Engineer: The target is a MoaD/ThiS family protein from a Candidatus Bathyarchaeota archaeon.

Target sequence: MIIVRVHFLFNLRSIVGEKEVLLKLENGSTIKDLMRLLIRQYGEKLEKSLRIKDGKSDLSITILVNGRNIDFIKGFETPLFNGDVVSIVPPAGGG

Starting minibinder: SADLRILLAAFRGLKALPEPPKGTMRVARKVFWATVDEYKNLPDPVVGQILDKYARRLHRAKTAREEIQVMVDFHEELIAHLEQ

Predicted structure:
């Protein structure tokens, strides 16, 4: 098991009701696995905001792992490790 | 604010790279505008001036390195104002 810290930036906090959360994931988990867990926990409001398509980040959100955008790693297939900090930035325009 | 400091660290990390990865600047611009959107309705005229100043600087930037520097300077000045 690994533990990751998720930061919800700006208006995303209002949608999820928290600014950050600690989540347990299995070893070998990816951003895709993390997003599935978050949608399960926070439901339809978060799913609509995150617009996940075909394992790639949508035009509407930005996801950082330890300050690096996942688009520069492996997108939603980016592997996660114990102690990773994941920051989710909502789209401009209140999306 | 903690959010602005997270983003500042990300832009400083991007600045430190010798060559930004392909697609880097499209994402960096989205993050810049997310910050602008978050603060655009704050009833603080100095914040409004900071947002306008750096939006214009970003528009005038000619290279990726110039754009990254604008993004760093923007978050630094915004943080400095909001934290006194």
């Amino acid at each position: 098991m690994i533990i990751v810290r998720v930061h919800f930036l700006f208006n995303l906090r209002s949608i999820v009701g928290e600014k950050e959360v600690l989540l347990k994931l299995e070893n070998g988990s990816t951003i895709k696995d993390l997003m599935r867990l978050l949608i399960r926990q926070y439901g339809e409001k978060l799913e609509k905001s995150l617009r996940i398509k075909d394992g790639k980040s949508d035009l509407s959100i930005t996801i950082l792992v330890n300050g690096r955008n996942i688009d520069f790693i492996k997108g939603f297939e980016t592997p996660l490790f114990n102690g990773d900090v994941v920051s989710i930035v909502p789209p401009a325009g209140g999306g | 604010s903690a959010d602005l400091r997270i983003l500042l660290a990300a832009f400083r990390g991007l600045k430190a790279l010798p060559e930004p990865p392909k697609g880097t600047m499209r994402v960096a611009r989205k993050v810049f505008w997310a910050t602008v959107d978050e603060y655009k309705n704050l009833p603080d005229p100095v914040v409004g001036q900071i947002l306008d100043k750096y939006a214009r600087r970003l528009h005038r930037a000619k290279t990726a390195r110039e754009e990254i520097q604008v993004m760093v300077d923007f978050h630094e000045e915004l943080i400095a104002h909001l934290e006194q």

Analyst: All structures and outcomes here are computed predictions, not measurements.

Engineer: What does L7K+V31T+D37Y do to the starting binder?

Analyst: Predicted binding is reduced, so the start remains the current lead. There, binder L7 rests against target L9 and F10, V31 meets target T62, and D37 hydrogen-bonds to the target's G93 backbone. The variant has no reliable placement. A charged lysine probably suits that hydrophobic patch poorly, though all three mutations could contribute.

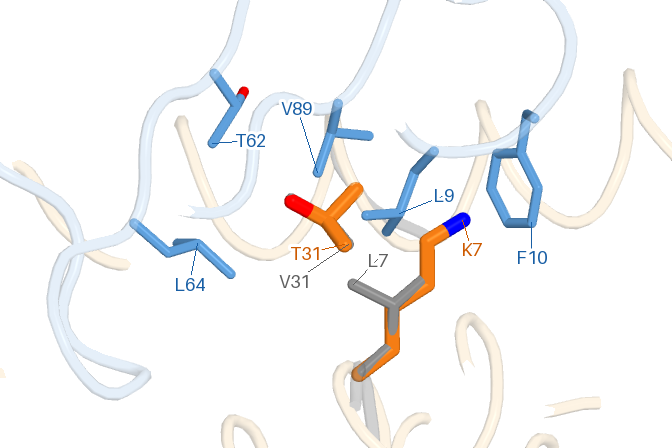
L7K and V31T overlaid on the earlier pose near target L9, F10 and T62, with old side chains gray, new ones orange and target residues blue. Dashes in these pictures mark polar contacts in a single prediction; the description keeps to bonds found in a majority of the models.

Engineer: And R26Q+A34G+Y39R?

Analyst: This is predicted to destabilize the complex, and the lead stays. The original helix 2 residues only graze the target: R26 at L59, A34 around F10 and A92, and Y39 at F10. The variant's position is uncertain; perhaps glycine loosens the helix.

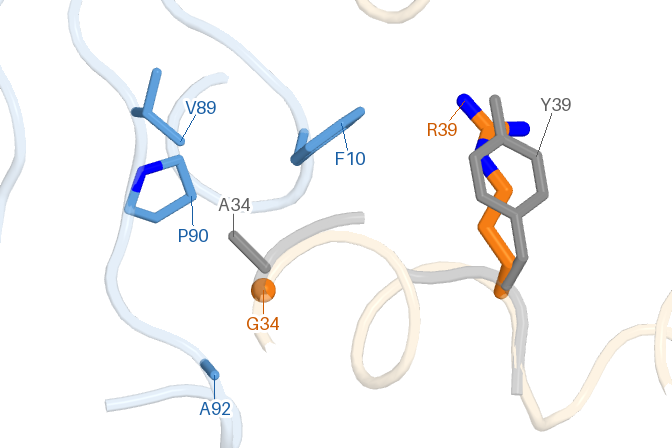
A34G and Y39R overlaid on the earlier pose, near target F10, V89, P90 and A92.

Engineer: What about A2E+L17E+H75F?

Analyst: Predicted binding is improved, making this the current lead. None of the old residues holds a steady target contact. Binder E2 now forms a salt bridge with target K19, although the like-charged target E20 is close. That bridge may help, but E17 and F75 could matter without touching the target.

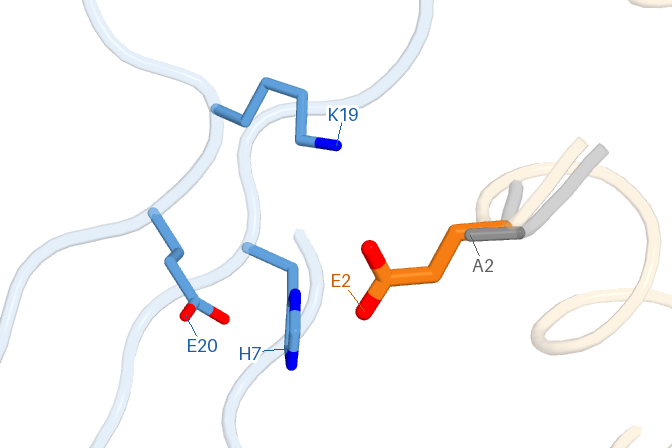
A2E beside target H7, K19 and E20.

Engineer: How does L7Y+G23S+D37N fare?

Analyst: It is expected to reduce affinity greatly and is dropped. Binder L7's contacts with target L9 and F10, D37's bond to target G93 and G23's glancing contact with target F72 give way to an unresolved pose. Tyrosine may be too bulky for leucine's place.

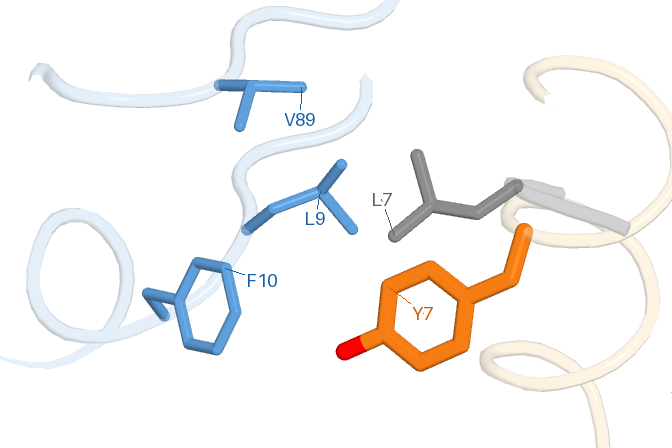
L7Y beside target L9, F10 and V89.

Engineer: And E2S+L7W?

Analyst: Predicted binding falls sharply, so the lead stands. Serine removes the charge that pairs with target K19, while tryptophan brings a large, rigid ring to target L9 and F10. No dependable pose emerges, and either change could be responsible.

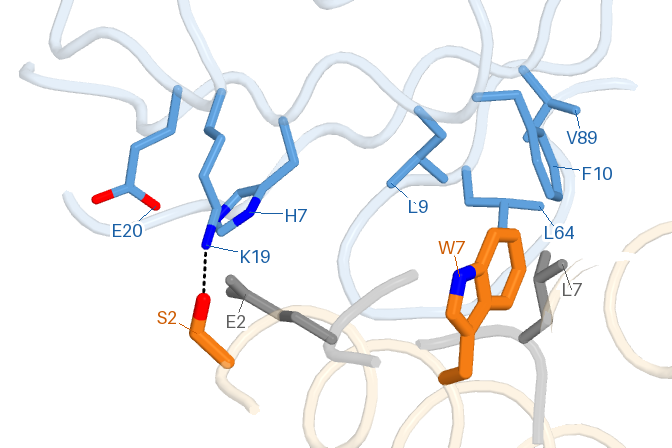
L7W and E2S near target L9, F10, K19 and E20.

Engineer: What happens with D3W+T24M?

Analyst: The pair is predicted to destabilize the complex severely and is set aside. In helix 1, binder D3 lies against target L9 and F10, hydrogen-bonds to the F10 backbone and forms a salt bridge with target R13. Tryptophan cannot reproduce that polar combination. Binder T24, against target F72, also changes, and the variant finds no clear position.

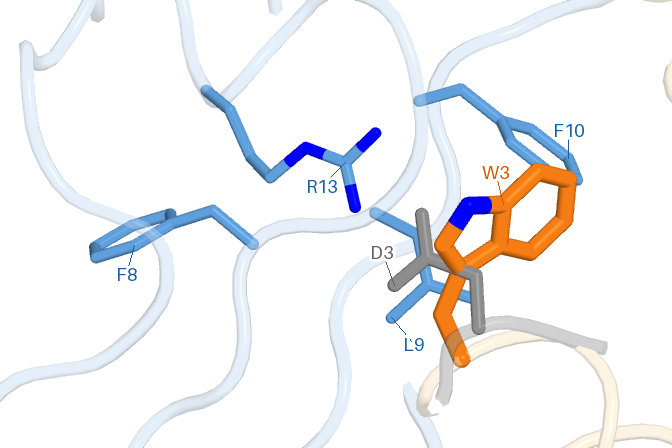
D3W overlaid on the earlier pose, near target L9, F10 and R13.

Engineer: And E2K+D3L?

Analyst: Expected affinity is much lower, with no trustworthy pose, and the lead is retained. Both acids that pair with target K19 and R13 disappear, and the new lysine could repel K19.

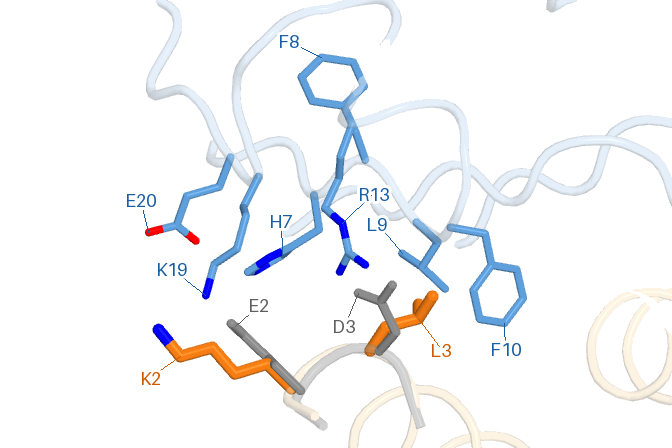
D3L and E2K overlaid on the earlier pose, near target F10, R13 and K19.

Engineer: What does D3L+R26D+Y39E give?

Analyst: Predicted binding is strongly reduced, so this is discarded. Binder R26 has no steady contact in the lead and Y39 just brushes target F10. With the pose unresolved again, losing D3's polar bonds is a plausible cause, though this step does not isolate it.

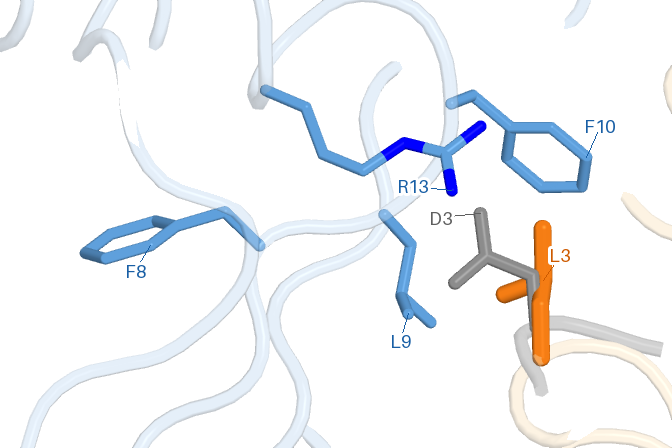
D3L beside target F8, L9, F10 and R13.

Engineer: How about R26G+E38F?

Analyst: This is expected to enhance affinity greatly and becomes the current lead. Binder E38 contacts target F10; F38 reaches both F10 and N11. Binder L4 gains target F10 and K30 gains target S60, while T24 loses target F72 and A34 loses target A92. Aromatic contact may help, but so might a shift caused by G26, which itself has no steady contact.

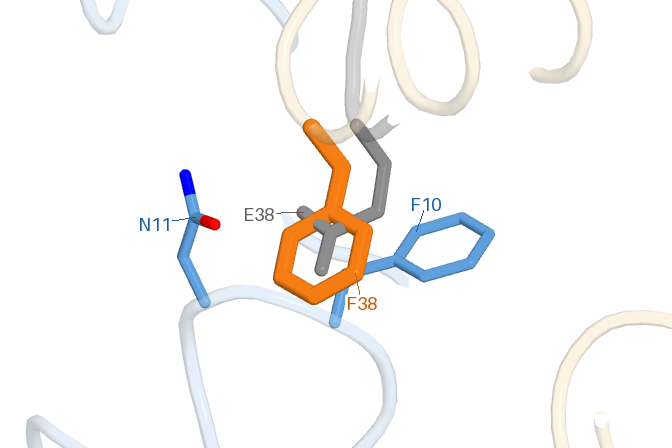
E38F beside target F10 and N11.

Engineer: And L7W+A34L+F38R?

Analyst: The complex is predicted to be much less stable, and the lead holds. Binder L7 and F38 both lie against target F10, with A34 close by. Two enlarged side chains and a new charge may overwhelm that patch, but the variant cannot be placed reliably.

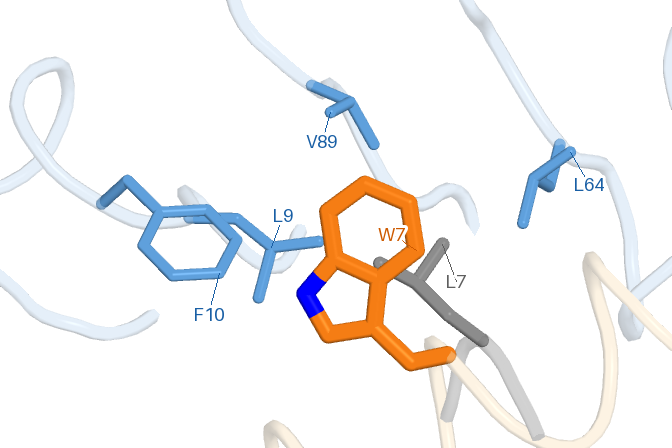
L7W near target L9, F10, L64 and V89.

Engineer: What about D3E+A10L+V31P?

Analyst: Predicted binding drops steeply, so nothing carries forward. Binder E3 preserves aspartate's hydrogen bond and salt bridge, L10 makes fuller contact with target L64, and A34 gains target F10. However, P31 nearly loses target T62, L14 loses target F72 and V27 loses target N69. Proline distorting helix 2 is a reasonable suspect.

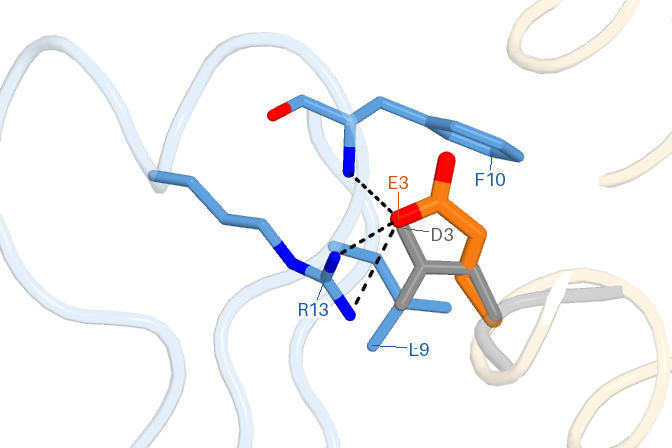
D3E beside target L9, F10 and R13.

Engineer: And V27T+F38M?

Analyst: It is expected to reduce affinity substantially, leaving the lead in place. Binder position 27 keeps target N69 but loses F72, possibly because threonine is more polar than valine. Position 38 keeps target F10 but loses N11, and binder K30 leaves target S60.

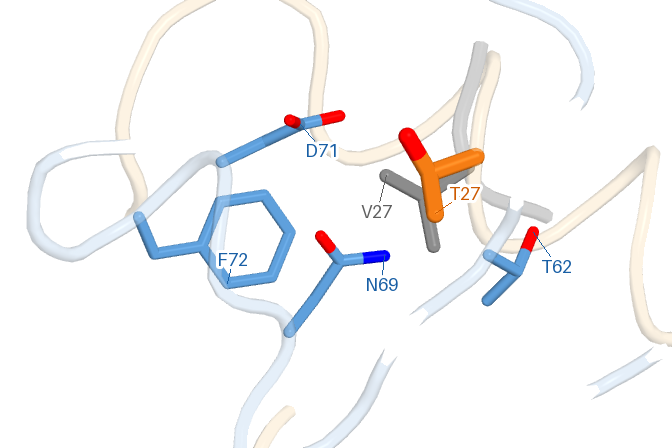
V27T near target N69, D71 and F72.

Engineer: What does F38E+R57K+E67M do?

Analyst: It is predicted to stabilize the complex and becomes the current lead. The restored binder E38 still contacts target F10 and now hydrogen-bonds to the N11 backbone. Binder I6, V27 and Y39 gain target L9, D71 and F10, respectively. Positions 57 and 67 have no steady target contact before or after, so the credit is uncertain. Evidently the model does not require a ring at 38, which suggests G26 mattered earlier.

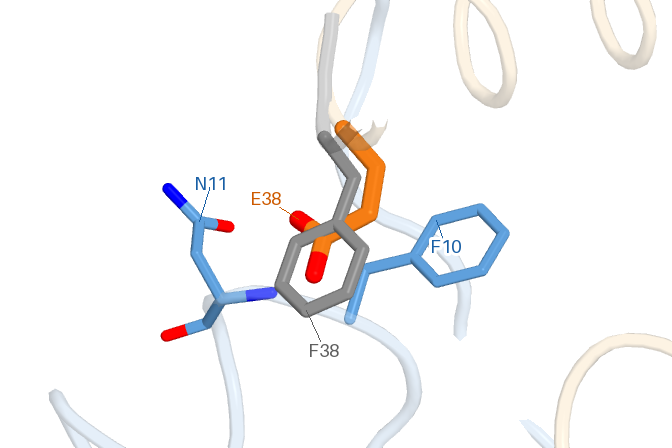
F38E beside target F10 and N11.

Engineer: How does D3G+K30F+A34Y fare?

Analyst: Predicted binding is far weaker, with no settled pose, and the lead stays. Glycine strips away binder D3's side chain. Phenylalanine cannot replace the salt bridge that binder K30 makes with target D71 in the lead, and tyrosine may crowd A34's position near target V89 and P90.

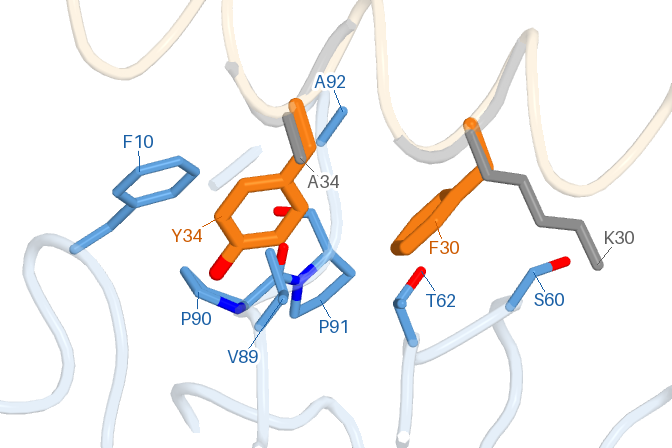
K30F and A34Y overlaid on the earlier pose, near target F10, S60, V89 and P90.

Engineer: And D3L+L7Y+W33A?

Analyst: This is predicted to destabilize the complex heavily and is dropped. Binder W33 only skims target A92, so altering both D3 and L7 at target L9 and F10 seems the likelier reason that no credible pose appears.

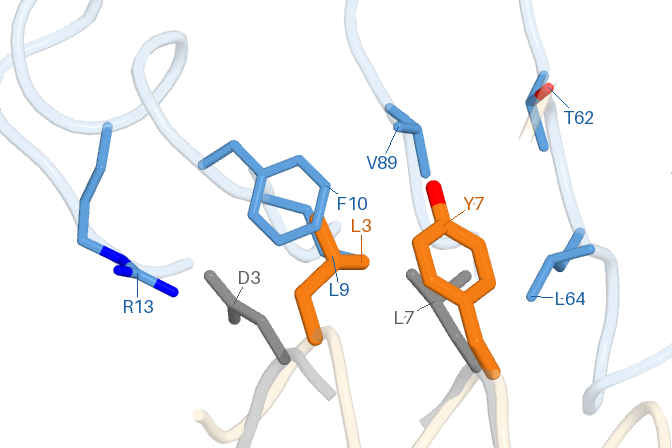
L7Y and D3L overlaid on the earlier pose, near target L9, F10 and R13.

Engineer: What about E17W+T24F+E38W?

Analyst: Expected affinity is greatly reduced, so the lead is kept. By now binder E17 forms a salt bridge with target R68; W17 merely lies against it. W38 touches target F10 and N11 without the hydrogen bond, and F24, like T24, scarcely reaches target F72. Binder I6 loses target L9, and V27 and K30 lose their links to target D71. The added bulk apparently fails to compensate.

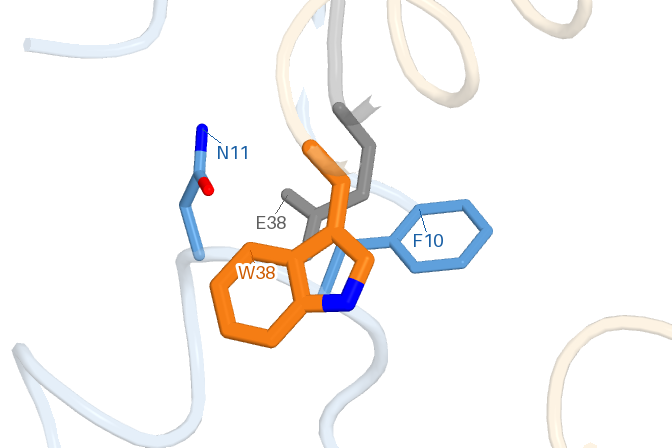
E38W beside target F10 and N11.

Engineer: And V27E+K30E+E38D?

Analyst: Predicted binding is markedly reduced, and the lead stands. Binder D38 keeps glutamate's contacts, and E27 gains a hydrogen bond to target N69. But position 27 loses target D71, and E30 forfeits the salt bridge to it. Two new acids near that aspartate probably repel it.

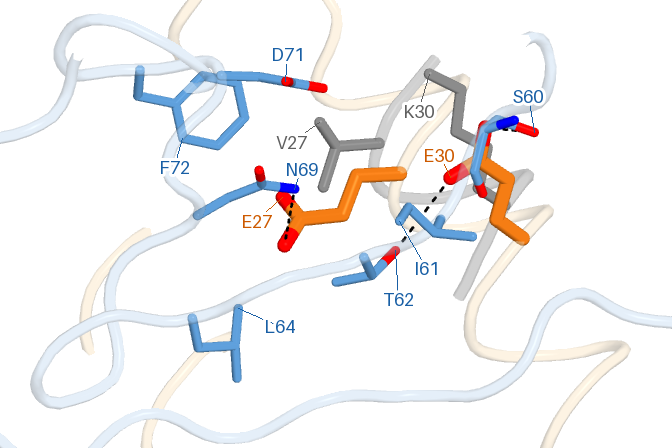
V27E and K30E near target S60, N69, D71 and F72.

Engineer: Which design is best overall?

Analyst: The lead from step 13, carrying A2E+L17E+R26G+R57K+E67M+H75F. Its interface is confidently modelled, and its predicted binding is far better than the start's.

Final sequence: SEDLRILLAAFRGLKAEPEPPKGTMGVARKVFWATVDEYKNLPDPVVGQILDKYARKLHRAKTAREMIQVMVDFFEELIAHLEQ

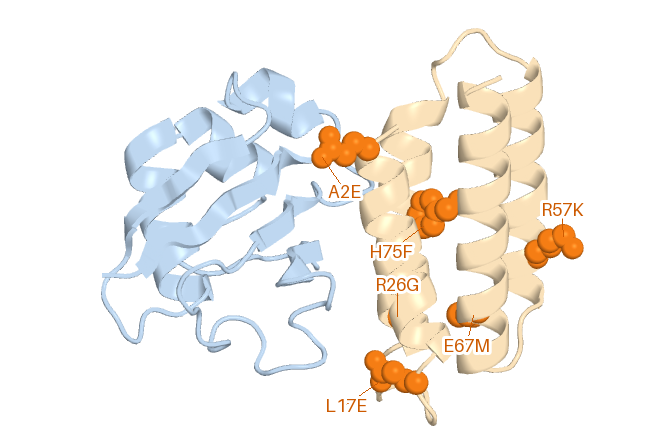
The final complex, with the target pale blue, the binder pale orange and side chains that differ from the start as orange spheres.

Engineer: What does this target want from a binder?

Analyst: The predictions favor surrounding target L9 and F10 with aliphatic side chains at binder L4, I6 and L7, joined at F10 by T35, E38 and Y39. They favor an acid at binder 3 for target R13 and the F10 backbone, with D37 and E38 bonding to the backbone of target G93 and N11. Nonpolar binder L14, P21 and V27 cover target F72, and V31 meets target T62. Complementary charges complete the interface: binder E2, E17 and K30 with target K19, R68 and D71.

They disfavor lysine or aromatic rings at binder 7, losing the acid at 3, replacing A34, proline within helix 2 and acids facing target D71. Every step combines mutations, so these preferences remain inferences.